The target is a DsrE family protein from a Nitrospirota bacterium.

Target sequence: MSKTIAILLSTTPYSFENTHTAAKIAEAALSKGHEVTIFASGDGVHNFTKGQKAKGIPNASDVFSKLIEKGLSVELCGTCLVFRGIKEDTQLDGANPSTLKKLFEITKKSDVFINLGI

Starting minibinder: QKKERVRIIDLAELLSLGLSIRTLREIVKSLFRRAFSRGEKVIFDLEGFSDRRDRQKAARLIVDALKEA

Folding the sequences together gives this model.
Amino acid sequence: MSKTIAILLSTTPYSFENTHTAAKIAEAALSKGHEVTIFASGDGVHNFTKGQKAKGIPNASDVFSKLIEKGLSVELCGTCLVFRGIKEDTQLDGANPSTLKKLFEITKKSDVFINLGI
Amino acid sequence: QKKERVRIIDLAELLSLGLSIRTLREIVKSLFRRAFSRGEKVIFDLEGFSDRRDRQKAARLIVDALKEA
């Protein structure tokens, strides 16, 4: 029986290691057949915008697009998107605007919850 | 239904105990196995670090333990 892992990602890509950590946890858990949800809050919503360019390293949007194709669920704090002026058409396919109420539900239902911090 | 026990693991406190990285990995691996096999809920909290390098060590510990669990 699969288990559920939820990850809270609150930091922007490239300036913090947390993007890499979230991706590695998600990859490992999906490979073991677990359900994985990343909830992005605050500046963490920036990890899921289209059109990022990083030289010499994988960019965050490409990494997460591939994980979404493998079954990763992505929930984005909608208020956080509005505060930052991030429009729906700039968000990755499969990354869903969401709410803090949904975060509490995800946290409660998960078998493992990981707060990556800031 | 029965109330489920929740374990909240402050990684900064855990790393401050002076245990070897090998011992810390076994502890975290056991916590993952308890969540996957026994239905015990676990929360790993990395909020408490003041040094990013220490948080990176905790993150690597979690990734490695998860892969081994």

All structures and outcomes here are computed predictions; no binding was measured.

How would p.Phe36Glu with p.Arg55His change the binder's engagement with the target? Binder Phe36 packs against target Lys3, Ile5 and His34; binder Arg55 salt-bridges Glu17 and hydrogen-bonds to Asn18 and Ile118's backbone.

Prediction: Engagement weakens greatly. Glu36 pairs with Lys3 but leaves Ile5 and His34, while His55 bonds to Asn18 and Thr21 without the salt bridge. Either loss could be responsible.

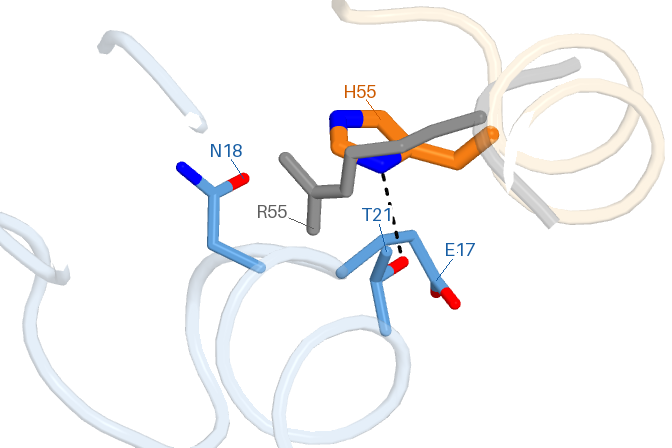
Binder p.Arg55His near target Glu17, Asn18 and Thr21, with the old binder overlaid on the new pose (old side chain gray, new orange, target blue). The close-ups each come from a single predicted structure, whose polar contacts are dashed; the text counts only contacts that most of the models share.

How would you describe the impact of p.Ala35Leu with p.Lys41Leu? Binder Ala35 grazes the target; binder Lys41 hydrogen-bonds to target Ser110 and the backbones of Thr107, Lys108 and Ser110.

Prediction: Strongly negative, with no reliable pose. Leucine's side chain cannot form those bonds, although neither swap is isolated.

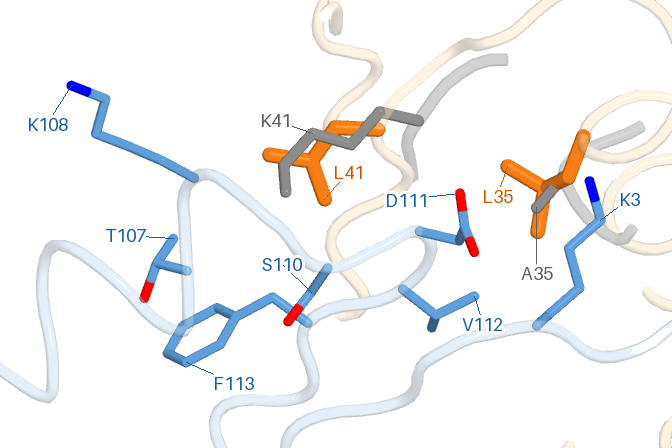
Binder p.Ala35Leu and p.Lys41Leu near target Lys3, Thr107, Lys108 and Ser110 through Phe113.

Should I expect p.Phe36Gln with p.Arg52Tyr to boost binding? Binder Phe36 covers target Lys3, Ile5 and His34; binder Arg52 bonds to target Ser15's backbone.

Prediction: No, expect a steep decline. The mutant cannot be placed confidently. Losing the aromatic ring at 36 may matter, but Tyr52 could also contribute.

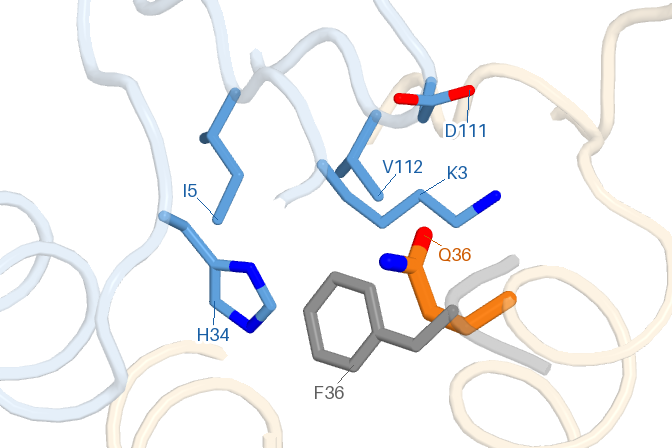
Binder p.Phe36Gln, overlaid on the earlier pose, near target Lys3, Ile5 and His34.

Should I prioritize p.Lys41Asp with p.Leu46Tyr and p.Lys67Met? Binder Lys41 bonds around target Ser110, Leu46 meets target Asn115 and Leu116, and Lys67 shares a backbone bond with target Lys32.

Prediction: No, binding falls sharply. No dependable pose emerges, and the three effects cannot be separated here.

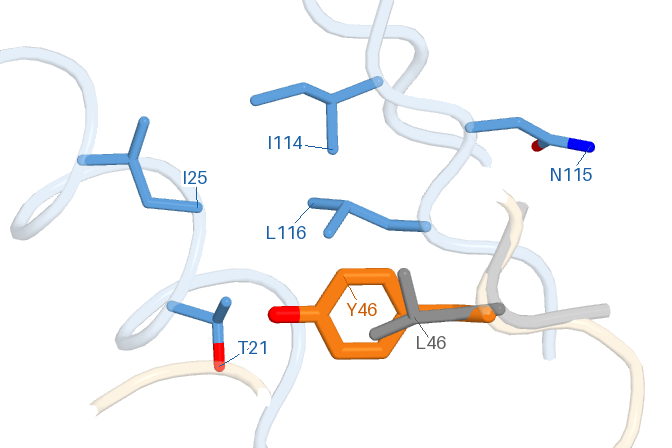
Binder p.Leu46Tyr near target Ile114, Asn115 and Leu116.

How would p.Glu40Val with p.Leu66Val alter engagement? Binder Glu40 brushes target Asp111; Leu66, on the binder's third helix, rests against target Ile25 and Ala28.

Prediction: It weakens. Val40 still only brushes Asp111, while Val66 trades Ile25 for Ile5 and Ala29. Several hydrogen bonds rearrange elsewhere, so shorter valine may seat the helix differently. The starting design remains the parent sequence.

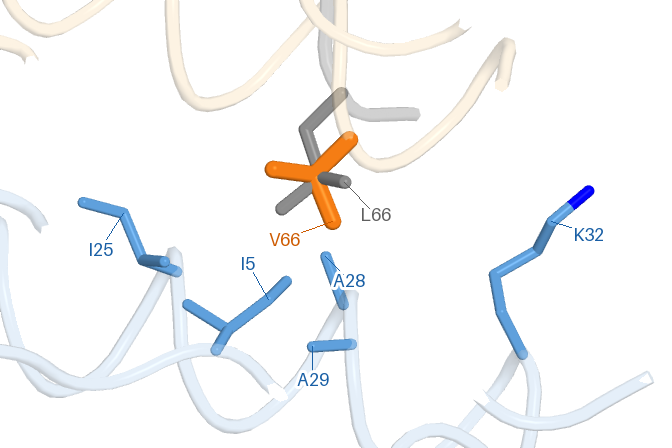
Binder p.Leu66Val near target Ile5, Ile25, Ala28 and Ala29.

What impact would p.Val63Ile have? Val63, on the same binder helix, leans against target Lys24.

Prediction: Positive, most likely, and this mutant becomes the parent sequence. Ile63 keeps the same partner; its extra carbon may fit more snugly against the nonpolar stem of lysine.

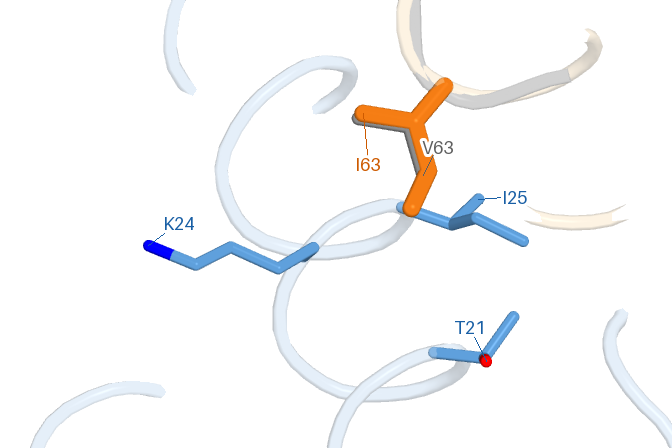
Binder p.Val63Ile near target Thr21, Lys24 and Ile25.

Should I expect a boost from p.Lys67Glu? Binder Lys67 shares a backbone hydrogen bond with target Lys32.

Prediction: No, expect a large decline. The bond survives, so the contacts do not explain this. Placing an acid near a target lysine does not guarantee a gain.

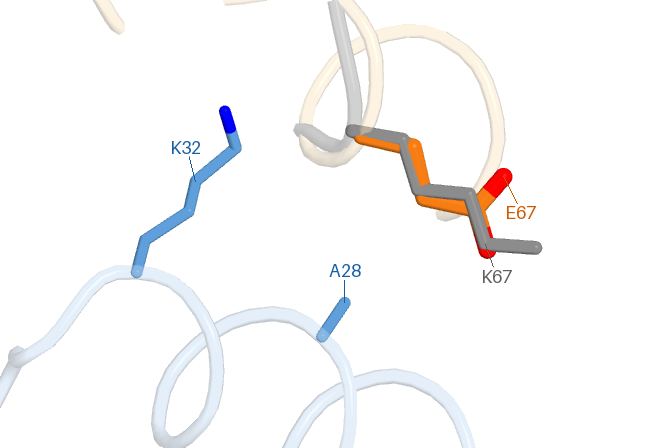
Binder p.Lys67Glu near target Ala28 and Lys32.

Should I prioritize p.Lys41Asp alone? In the parent sequence, Lys41 bonds to target Thr107 and Ser110.

Prediction: No, binding drops steeply and the pose becomes uncertain. Backbone oxygens at the end of a target helix probably welcome lysine's positive tip and repel aspartate. This swap alone could account for the earlier triple mutant's decline.

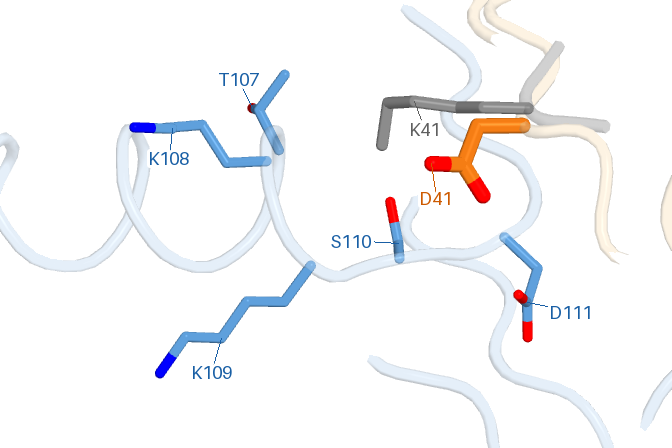
Binder p.Lys41Asp near target Thr107 through Asp111.

How would p.Leu46Phe with p.Leu61Ile change engagement? Leu46, just beyond a binder strand, touches target Leu116 and bonds backbone to backbone with Asn115. Binder Leu61 has no lasting target contact.

Prediction: It strengthens, and both swaps enter the parent sequence. Phe46 keeps the bond and spreads across Ile114, Asn115 and Leu116, while Ile61 stays off the interface. The broader ring is the likelier cause, though not isolated.

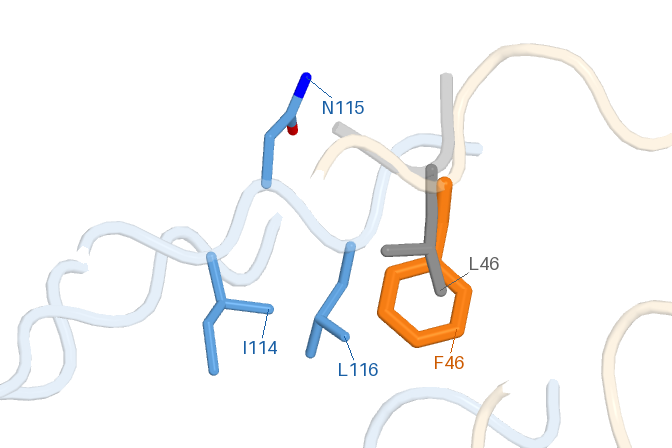
Binder p.Leu46Phe near target Ile114, Asn115 and Leu116.

How would you describe the impact of p.Phe46Ile? The binder's ring lies across target Ile114, Asn115 and Leu116.

Prediction: Strongly negative. Ile46 retains the backbone bond but packs only against Leu116. Since leucine made those same contacts, isoleucine's branching near the backbone may add to the cost of losing the ring.

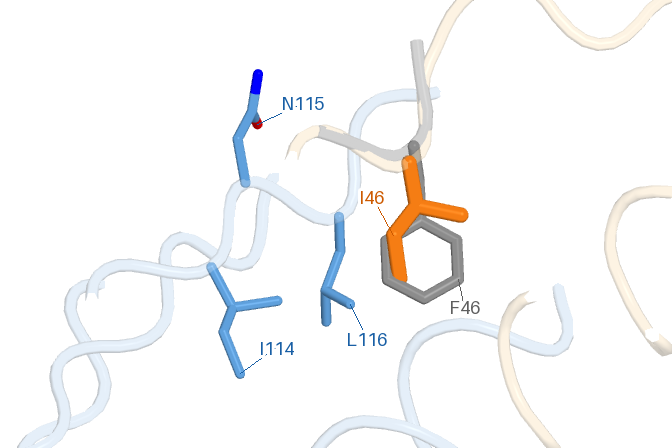
Binder p.Phe46Ile near target Ile114, Asn115 and Leu116.

Should I expect p.Ala35Arg with p.Phe46Ala to boost binding? Binder Ala35 skims target Asp111 and Val112; binder Phe46 covers target Ile114 through Leu116.

Prediction: No, expect a decline. Arg35 merely grazes target Met1, Ala46 packs only against Leu116, and binder Phe36 leaves target Ile5 and His34. Reduced packing is a plausible cause, to which either swap could contribute.

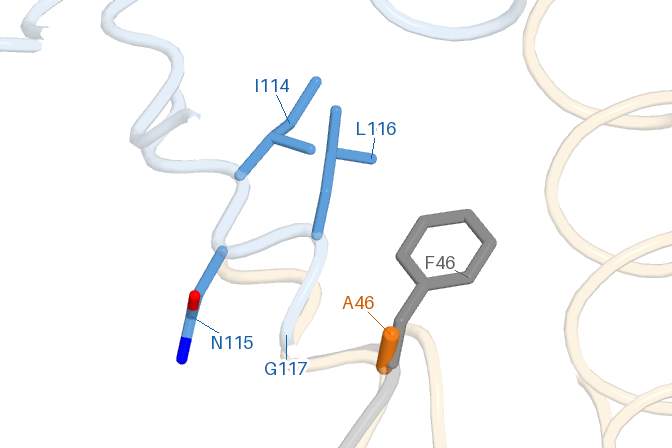
Binder p.Phe46Ala near target Ile114 through Gly117.

Should I prioritize p.Glu4Arg with p.Ala59Gly and p.Ile62Val? Binder Glu4 has no persistent target partner, while Ala59 and Ile62 sit against target Thr21 and Ile25, respectively.

Prediction: Yes, binding rises, and all three join the parent sequence. Arg4 salt-bridges target Asp111 and bonds to Ser110's backbone. Gly59 nearly loses Thr21, and Val62 keeps Ile25. The charge pairing may help, but so might the trimmed helix face.

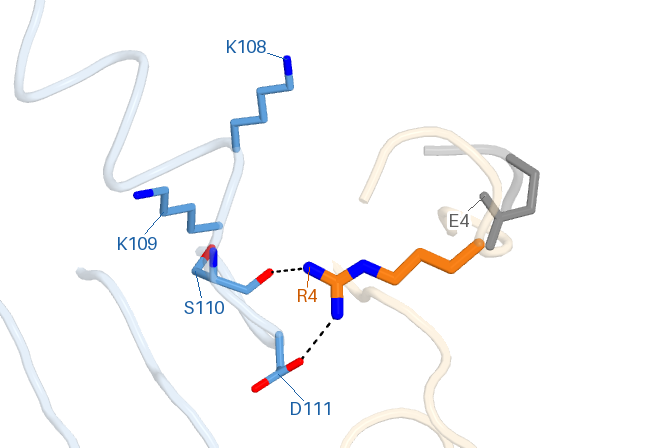
Binder p.Glu4Arg near target Lys108 through Asp111.

How would p.Glu47Ser with p.Gln56Ile and p.Ala65Gly change engagement? Binder Glu47 bonds to target Asn115 and touches Gly117, Gln56 rests on target Glu17, and Ala65 has no regular target contact.

Prediction: It is essentially unchanged, so the parent sequence stays. Ser47 only skims its partners, Ile56 still meets Glu17, and Gly65 remains off the interface. These positions seem tolerant, unless their effects cancel.

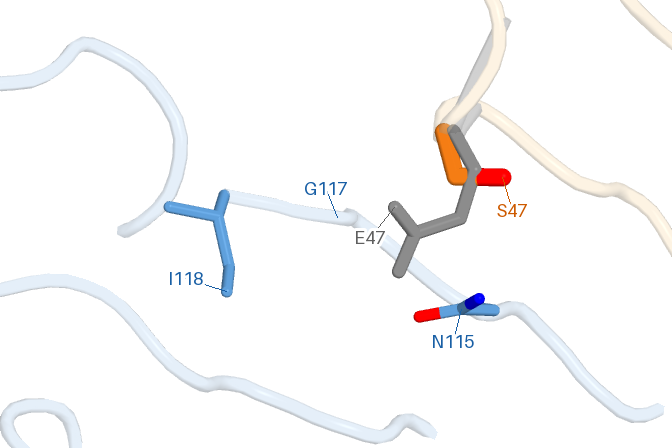
Binder p.Glu47Ser near target Asn115, Gly117 and Ile118.

What impact would p.Lys41Ser have? Binder Lys41 bonds to target Thr107, Lys108 and Ser110.

Prediction: Negative, most likely. Ser41 lies against target Asp111 without those bonds, and binder Arg4 loses its bond to Ser110. Serine is probably too short, although its neutrality may explain why it costs less than aspartate.

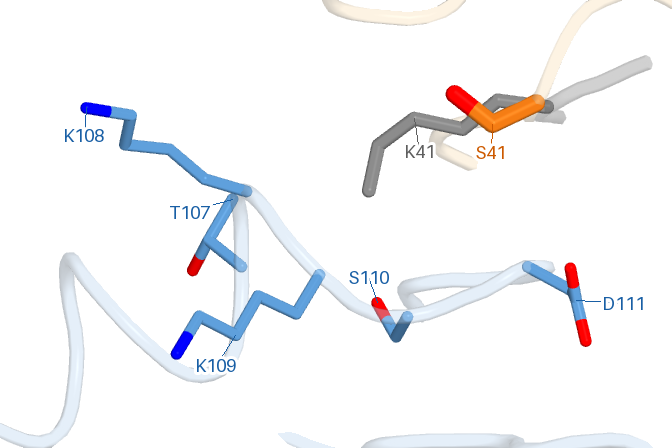
Binder p.Lys41Ser near target Thr107 through Asp111.

Should I expect a boost from p.Val42Tyr with p.Phe46Val? Binder Val42 makes backbone bonds with target Asp111 and Phe113; binder Phe46 spans target Ile114 through Leu116.

Prediction: No, expect a steep decline. Tyr42 keeps its bonds, and Val46 adds one to Gly117 but packs only against Leu116. Valine branches like isoleucine and may fit as poorly, though Tyr42 could share the blame.

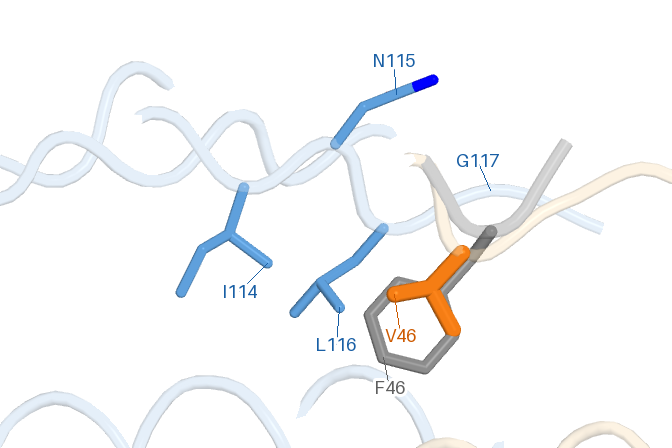
Binder p.Phe46Val near target Ile114 through Gly117.

Should I prioritize p.Arg4Val with p.Gly59Ala and p.Arg60His? Binder Arg4 engages target Ser110 and Asp111, while Gly59 and Arg60 graze target Thr21 and His20, respectively.

Prediction: There is no particular reason to; binding stays about level, and the parent sequence is kept. Val4 and His60 make no lasting target contacts, while Ala59 regains Thr21. Either the Arg4 salt bridge matters little or the other swaps compensate.

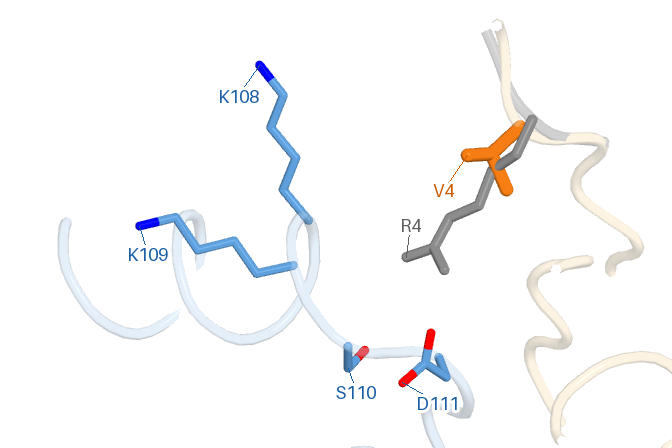
Binder p.Arg4Val near target Lys108 through Asp111.

The best design carries p.Glu4Arg, p.Leu46Phe, p.Ala59Gly, p.Leu61Ile, p.Ile62Val and p.Val63Ile. It is predicted to bind far better than the start, with a confidently modelled interface.

Final sequence: QKKRRVRIIDLAELLSLGLSIRTLREIVKSLFRRAFSRGEKVIFDFEGFSDRRDRQKAGRIVIDALKEA

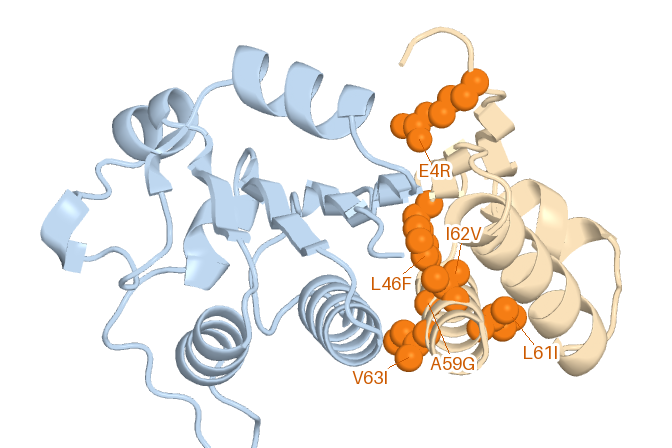
The final complex, with target pale blue, binder pale orange and changed side chains as orange spheres.

The predictions favor a binder whose residues 42 to 46 pair backbone to backbone with target Asp111, Phe113 and Asn115. The best-supported side chains are a long, positive lysine at 41, reaching the target backbone around Thr107 to Ser110, and phenylalanine at 46, covering target Ile114 through Leu116. Along the binder's third helix, they favor nonpolar residues against target Lys24, Ile25 and Ala28, notably Ile63, with Val62 and Leu66 alongside.

Binder Phe36, against target Ile5 and His34, and Arg55, paired with target Glu17, look worth keeping, although neither was changed alone. Binder Arg4 complements target Asp111 but may be dispensable. The predictions argue against aspartate or serine at 41, isoleucine and probably valine or alanine at 46, and glutamate at 67.